# Substitutions in an antibody Fv modelled against the chaperone NapD

The starting design is an antibody Fv that sits with its heavy chain on the β-strands of the chaperone NapD and its light chain against a neighbouring helix. All structures and binding outcomes here are predictions from computer-generated interfaces, not measurements.

NapD target: MNICGCLAHVAPDHTSAAARVMKGTPGVEIHAETEDGRFVVVVEDTPTRLASETIMDLHQIPGVISLTLTYHHFEDLADAHPQPDAPSPTTSRRPTQ

Starting Fv: VH: EVQLQQSGPELVKPGASVKMSCKASGYAFAFYSTHWVKQKPGQGLEWIGYIAELLGWMKYNEKFKGKATLTSDKSSSTAYMELSSLTSEDSAVYYCARGFPFAYWGQGTLVTVSA VL: DIVMTQSPATLSVTPGDRVSLSCRASQSIDNDVHWYRQKSHESPRLLIKYTSNLASGIPSRFSGSGSGSDFTLSINSVEPEDVGVYYCQNSDGSSFTFGSGTKLEIK

In silico complex, binder last:
Amino acid sequence: MNICGCLAHVAPDHTSAAARVMKGTPGVEIHAETEDGRFVVVVEDTPTRLASETIMDLHQIPGVISLTLTYHHFEDLADAHPQPDAPSPTTSRRPTQ
Amino acid sequence: EVQLQQSGPELVKPGASVKMSCKASGYAFAFYSTHWVKQKPGQGLEWIGYIAELLGWMKYNEKFKGKATLTSDKSSSTAYMELSSLTSEDSAVYYCARGFPFAYWGQGTLVTVSA
Amino acid sequence: DIVMTQSPATLSVTPGDRVSLSCRASQSIDNDVHWYRQKSHESPRLLIKYTSNLASGIPSRFSGSGSGSDFTLSINSVEPEDVGVYYCQNSDGSSFTFGSGTKLEIK
Repeated sequence: MNICGCLAHVAPDHTSAAARVMKGTPGVEIHAETEDGRFVVVVEDTPTRLASETIMDLHQIPGVISLTLTYHHFEDLADAHPQPDAPSPTTSRRPTQ
Repeated sequence: EVQLQQSGPELVKPGASVKMSCKASGYAFAFYSTHWVKQKPGQGLEWIGYIAELLGWMKYNEKFKGKATLTSDKSSSTAYMELSSLTSEDSAVYYCARGFPFAYWGQGTLVTVSA
Repeated sequence: DIVMTQSPATLSVTPGDRVSLSCRASQSIDNDVHWYRQKSHESPRLLIKYTSNLASGIPSRFSGSGSGSDFTLSINSVEPEDVGVYYCQNSDGSSFTFGSGTKLEIK
């Protein structure tokens, strides 16, 4: 499973609307926000969409000026965690990329 | 599994400072935020602030500016909060939580300020 | 800053009752309302995120609703383990305000 960290920068007059779209996007979490419209965003694979595909979707949100991949982690989910619906994805193995 | 392990209880005198820790495991600490929450005995929850580890971005509840100082050490996956100029009003349990929304909480650090 | 007002302060119920806990924001807000339960001597536990989404591992008897400035947590059939203090929380990126809490007791 891919887990990506992104730094998004959104135009000032679009920050609320863009944040709403990001929060509503499966696999996406916002972990920090500045007054000038920058966001720290974590994006992970979902059952139906790769994190890379979701990142492309985020770049298309109106007002997004830039979206920079700052962290990429691939985790092998062959281990028996983390269902049922924990926000904690998991766990023990770290495959290389 | 995601875990936040906080440092043990502190008994301190008025006017002193205390620094507590929140050690994270089971996630990519550098990419997440750590929030701190105060709870006085028998009372509600009060948000103190956060540090977002990636760039060291911080926000404080205005009430706690000058009282609380948030830092972190990415190499040890540990967030810290220092409380200064302690008074009896600072006696509380202090939680750390992974932002946001707060699905993961530490167990709390009890601070007792007593003459 | 947005103030989150919870009512009632205390709610005494019988197991099996349907209950609703109210949370009112001081101004109209997005769906950034989250609900937590804190049992005695425990850390808070996330129940509902973004107004209506159940957090992982939370029983379906819990539900959330609301919009604008009025938000509700509902428990379809209260169980004895639901005793605790319930907090709503608003977050808008710069403010993470908790309500004052509603204590749920079993009669």

Numbering is sequential along each chain. Heavy-chain Tyr32, Ser33 and Gly99 gather around target His31, while heavy-chain Phe31, Tyr50, Leu54, Leu55 and Trp57 cover the surrounding strands. Light-chain Asp30 and Asp32 form salt bridges with target Arg20 and Lys23, respectively. Each round modifies the best design so far, called the reference.

## 1. Heavy-chain Y104L

From what the model says, Y104L likely has little effect on binding. Neither tyrosine nor leucine at this CDR-H3 position makes steady contact with NapD. The pose shifts and heavy-chain Phe31 gains packing on target Cys4, without evident benefit. The starting design remains the reference.

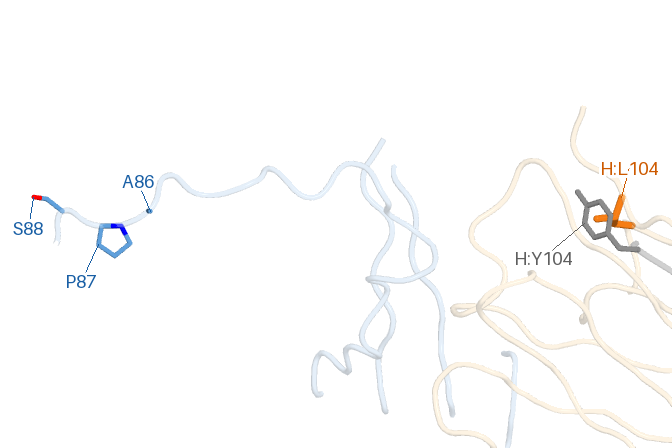
Heavy-chain Y104L with target Ala86, Pro87 and Ser88; close-ups show the old side chain in gray, the new in orange and target residues in blue. Each close-up shows one of several predicted models, with close polar atoms joined by dashes; some don't hold up in repeat predictions, and the text doesn't count them.

## 2. Heavy-chain A52V

Per the model, A52V probably enhances recognition of the target greatly. In CDR-H2, alanine only grazes target His31 and Ala32, whereas valine packs against Ala32 and Val40. Its two extra methyl groups plausibly fill a hydrophobic gap over the strands.

The pose shifts: heavy-chain Phe31 gains target Thr70 and heavy-chain Leu55 gains target Val40, while heavy-chain Trp57 leaves target Leu7, Arg38 and Val40. This variant becomes the reference.

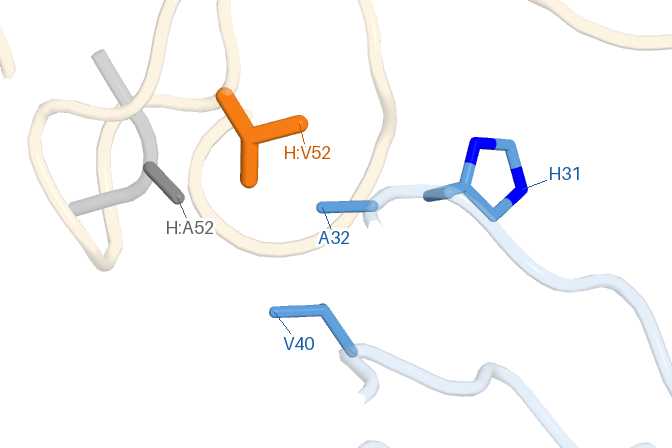
Heavy-chain A52V with target His31, Ala32 and Val40.

## 3. Light-chain S91D

With S91D, predicted affinity roughly matches the reference. The CDR-L3 serine has no steady target contact, and aspartate only brushes target Lys23. The charges are complementary, but no salt bridge forms, and that lysine already pairs with light-chain Asp32. Serine stays.

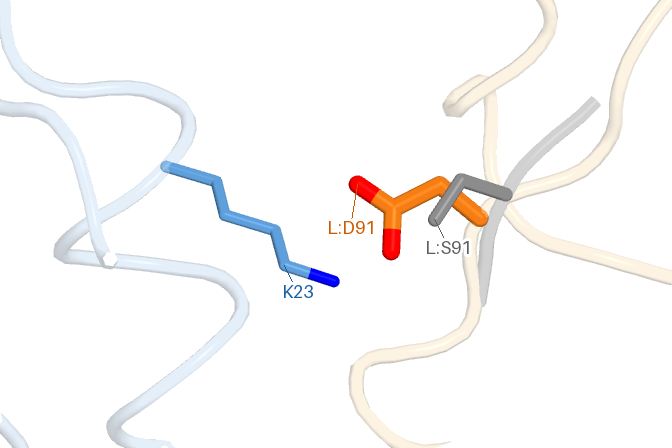
Light-chain S91D with target Lys23.

## 4. Heavy-chain E53S + A103E

The E53S + A103E variant shows much poorer predicted binding. Neither position, in CDR-H2 and CDR-H3 respectively, holds a steady target contact before or after. Heavy-chain Leu54 and Leu55 both lose target Val40, while heavy-chain Trp57 settles on target Ala32, Arg38 and Val40. The effect appears indirect and cannot be assigned to either substitution. Both are discarded.

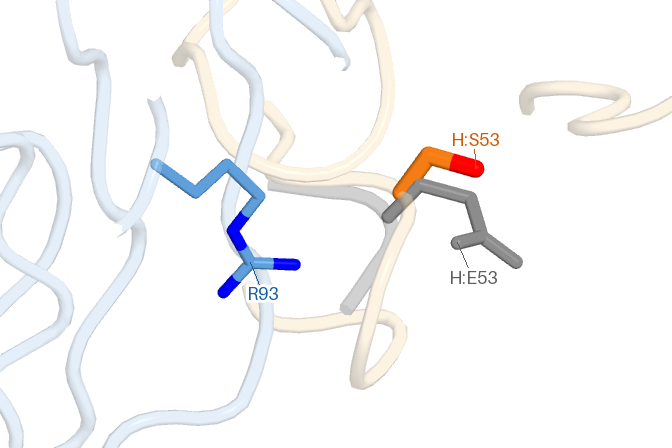
Heavy-chain E53S with target Arg93.

## 5. Light-chain G93L

From what the model says, G93L likely diminishes binding. This CDR-L3 position has no steady hold on NapD as glycine or leucine. Heavy-chain Val52 and Leu55 nevertheless lose target Val40, and heavy-chain Trp57 again moves onto target Ala32, Arg38 and Val40. The contacts do not explain how the change reaches the other chain. Glycine is retained.

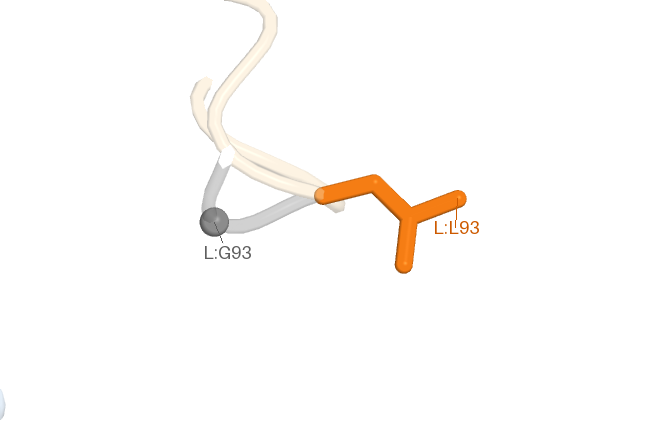
Light-chain G93L, with no target residue close enough to draw.

## 6. Heavy-chain G26S + S33T

Per the model, G26S + S33T probably impairs recognition severely. Both lie in CDR-H1, where position 26 makes no steady target contact in either form. Ser33 packs on target His31 and makes two hydrogen bonds with it, whereas threonine keeps a single bond, to its backbone.

The pose shifts, separating heavy-chain Ala28, Val52 and Leu54 from target Tyr71, Ala32 and Val40, respectively, as heavy-chain Trp57 returns to target Leu7, Arg38 and Val40. Threonine's extra methyl may crowd the site, although the loss of a flexible glycine could also contribute. Neither substitution is kept.

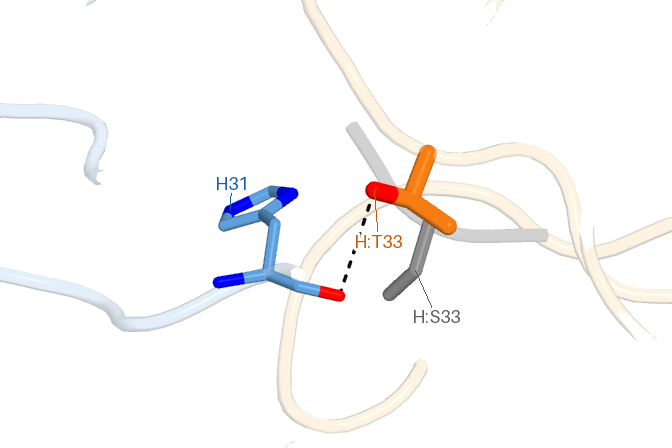
Heavy-chain S33T with target His31.

## 7. Heavy-chain F31L

With F31L, predicted affinity falls far below the reference. The CDR-H1 phenylalanine lies against target Gly5, Thr70 and Tyr71, but the leucine variant yields no reliable pose, so its contacts are unknown. A flat ring may cover the strand surface exposed at glycine better than a smaller, branched side chain can. Phenylalanine stays.

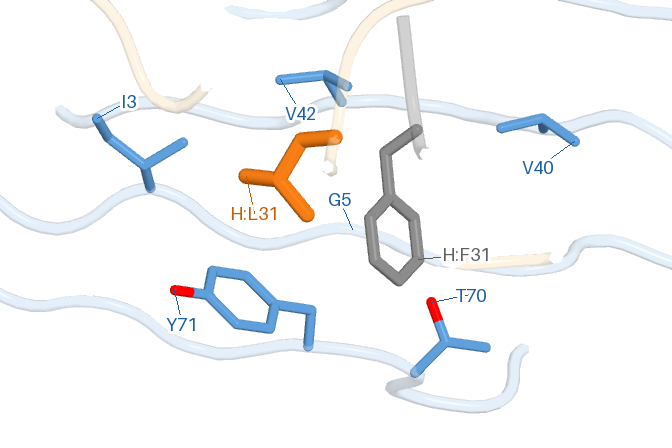
Heavy-chain F31L with target Ile3, Gly5, Val40, Val42, Thr70 and Tyr71.

## 8. Heavy-chain W57Y

The W57Y variant shows better predicted binding. In the reference, the CDR-H2 tryptophan packs on target Thr34 and Glu35, where a strand runs into a loop. Tyrosine keeps both contacts, adds packing on target Glu33, and hydrogen-bonds to Glu35 and the Glu33 backbone. A smaller ring bearing a hydroxyl appears to suit this polar edge. The variant becomes the reference.

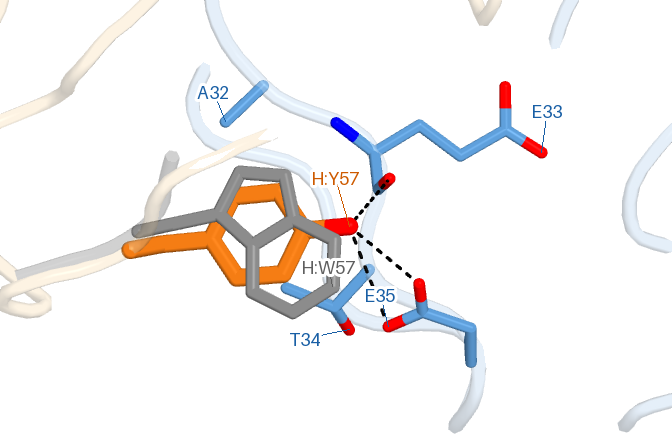
Heavy-chain W57Y with target Ala32, Glu33, Thr34 and Glu35.

## 9. Heavy-chain T34V

From what the model says, T34V likely leaves binding about the same. The substitution exchanges a hydroxyl for a methyl in CDR-H1 while preserving shape, and neither residue steadily contacts NapD. The reference is unchanged.

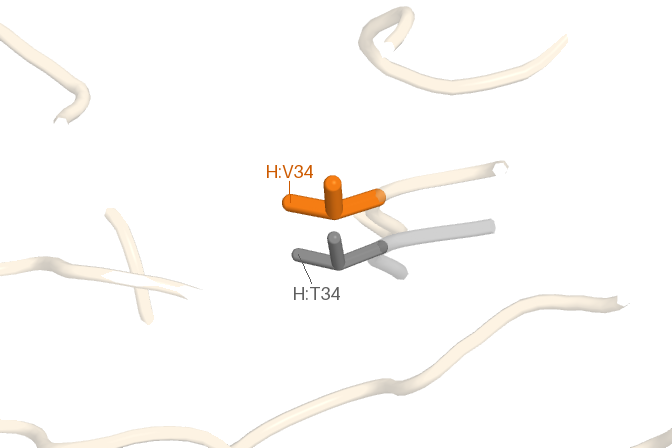
Heavy-chain T34V, with no target residue near enough to show.

## 10. Heavy-chain L54I

Per the model, L54I probably leaves recognition intact. Both isomers pack on target Val40, suggesting that this CDR-H2 position accepts either branching pattern. The pose shifts, and heavy-chain Leu55 and Tyr57 lose packing on target Leu7 and Glu35, respectively, at no clear predicted cost. Leucine is retained.

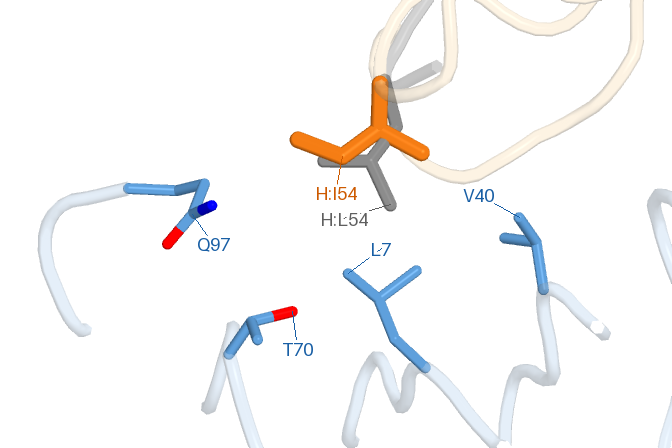
Heavy-chain L54I with target Leu7, Val40, Thr70 and Gln97.

## 11. Heavy-chain G99L

With G99L, predicted affinity drops sharply relative to the reference. In CDR-H3, Gly99 hydrogen-bonds through its backbone to target His31. The leucine variant cannot be placed on NapD with confidence. There may be little room for a side chain here, or the loop may depend on glycine's backbone freedom. The substitution is dropped.

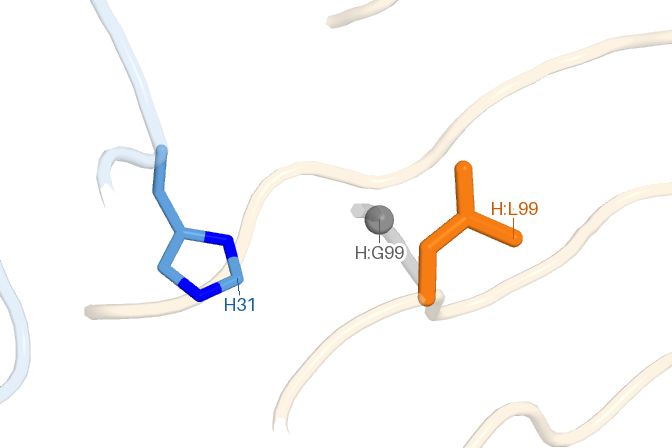
Heavy-chain G99L laid onto the reference pose, with target His31.

## 12. Heavy-chain L55I + P101T

The L55I + P101T variant shows improved predicted binding. In CDR-H2, Ile55 packs on target Leu7 and Val40, as leucine does. In CDR-H3, neither proline nor threonine at position 101 has a steady target contact.

The adjacent heavy-chain Phe100, however, gains packing on target Ile30, His31 and Ala32, while heavy-chain Gly99 loses its hydrogen bond to target His31. Removing proline may let the loop lay its aromatic ring along the strand, but neither substitution is tested alone. Both enter the reference.

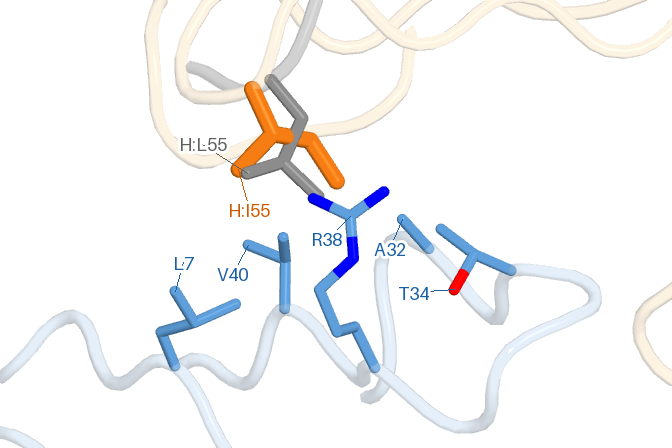
Heavy-chain L55I with target Leu7, Ala32, Thr34, Arg38 and Val40.

## 13. Heavy-chain Y50L

From what the model says, Y50L likely weakens binding. The CDR-H2 tyrosine packs on target Ala32 and hydrogen-bonds to the Glu33 backbone. Leucine, shorter and lacking a hydroxyl, keeps neither contact. The pose also shifts, and heavy-chain Tyr57 loses its packing and hydrogen bond with target Glu35. Tyrosine's reach and polar tip both seem useful, and it stays.

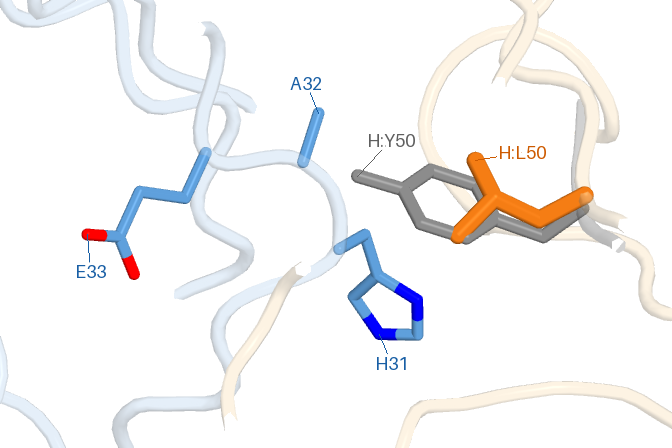
Heavy-chain Y50L with target His31, Ala32 and Glu33.

## 14. Heavy-chain Y50H + G99N

Per the model, Y50H + G99N probably impairs recognition greatly. Histidine only skims target His31 and Ala32, without tyrosine's hydrogen bond to the Glu33 backbone. Asn99, like the glycine in this reference, hardly touches target His31.

Heavy-chain Ser33 loses packing and a hydrogen bond with target His31, and target Ala32 loses heavy-chain Val52 while gaining heavy-chain Tyr57. The outcome agrees with the leucine substitutions at both positions, but their shares cannot be separated. Neither is kept.

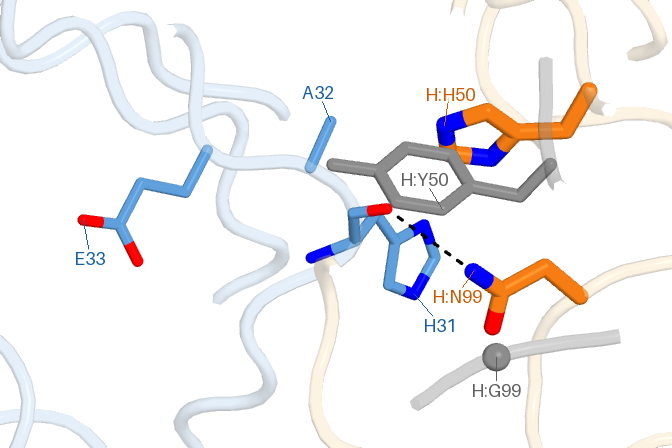
Heavy-chain Y50H + G99N with target His31, Ala32 and Glu33.

## 15. Heavy-chain Y32K + light-chain D32E

With Y32K + D32E, predicted affinity is far lower than in the reference. In CDR-H1, tyrosine packs on target His31 and Val42, whereas lysine retains only His31. In CDR-L1, glutamate preserves aspartate's packing and salt bridge with target Lys23.

The pose shifts, bringing heavy-chain Tyr27 onto target His73 and heavy-chain Phe31 onto target Val40. Replacing a ring with a charge near a hydrophobic valine is a plausible cause of the decline, though the pairing leaves this unproven. Both substitutions are discarded.

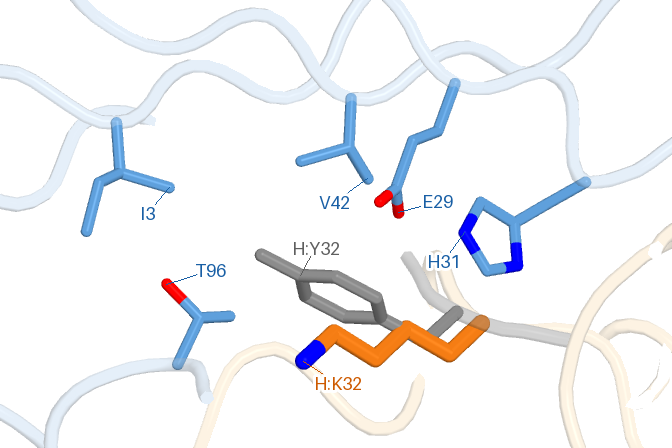
Heavy-chain Y32K with target Ile3, Glu29, His31, Val42 and Thr96.

## Final design and target preferences

The best design comes from round 12 and carries heavy-chain A52V + L55I + W57Y + P101T. Its interface is modelled with confidence, and it is predicted to bind far better than the starting design.

Final Fv: VH: EVQLQQSGPELVKPGASVKMSCKASGYAFAFYSTHWVKQKPGQGLEWIGYIVELIGYMKYNEKFKGKATLTSDKSSSTAYMELSSLTSEDSAVYYCARGFTFAYWGQGTLVTVSA VL: DIVMTQSPATLSVTPGDRVSLSCRASQSIDNDVHWYRQKSHESPRLLIKYTSNLASGIPSRFSGSGSGSDFTLSINSVEPEDVGVYYCQNSDGSSFTFGSGTKLEIK

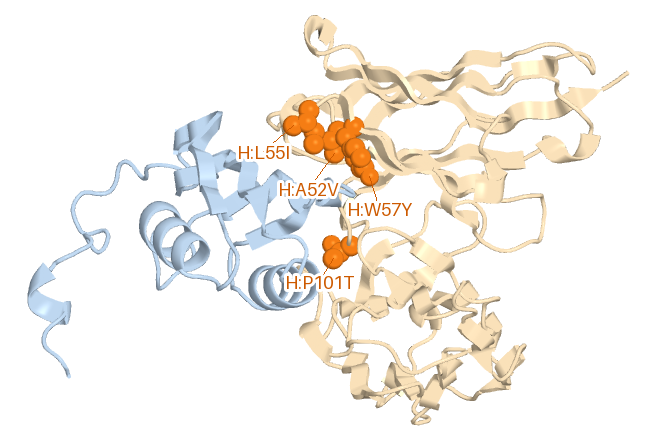
The final complex, with NapD in pale blue, the Fv in pale orange and side chains that differ from the start as orange spheres.

The predictions favor aliphatic packing over target Leu7, Ala32 and Val40, supplied by heavy-chain Val52, leucine or isoleucine at 54, and Ile55. Aromatic rings cover the nearby strands: heavy-chain Phe31 on target Gly5, Thr70 and Tyr71, heavy-chain Tyr32 on target His31 and Val42, and heavy-chain Phe100 along target Ile30 to Ala32.

At the polar edge, they favor hydroxyl-bearing residues, with heavy-chain Ser33, Tyr50 and Tyr57 hydrogen-bonding to target His31, the Glu33 backbone and Glu35, respectively. Complementary charges complete the interface: heavy-chain Lys59 pairs with target Glu35, and light-chain Asp30 and Asp32 with target Arg20 and Lys23.

The predictions disfavor replacing the rings at heavy-chain 31 and 50 with leucine, or enlarging heavy-chain Gly99 or light-chain Gly93. Paired substitutions also suggest caution at heavy-chain 32 and 33. Positions without target contacts are not automatically free to vary, since changing them can disturb the predicted packing around target Val40.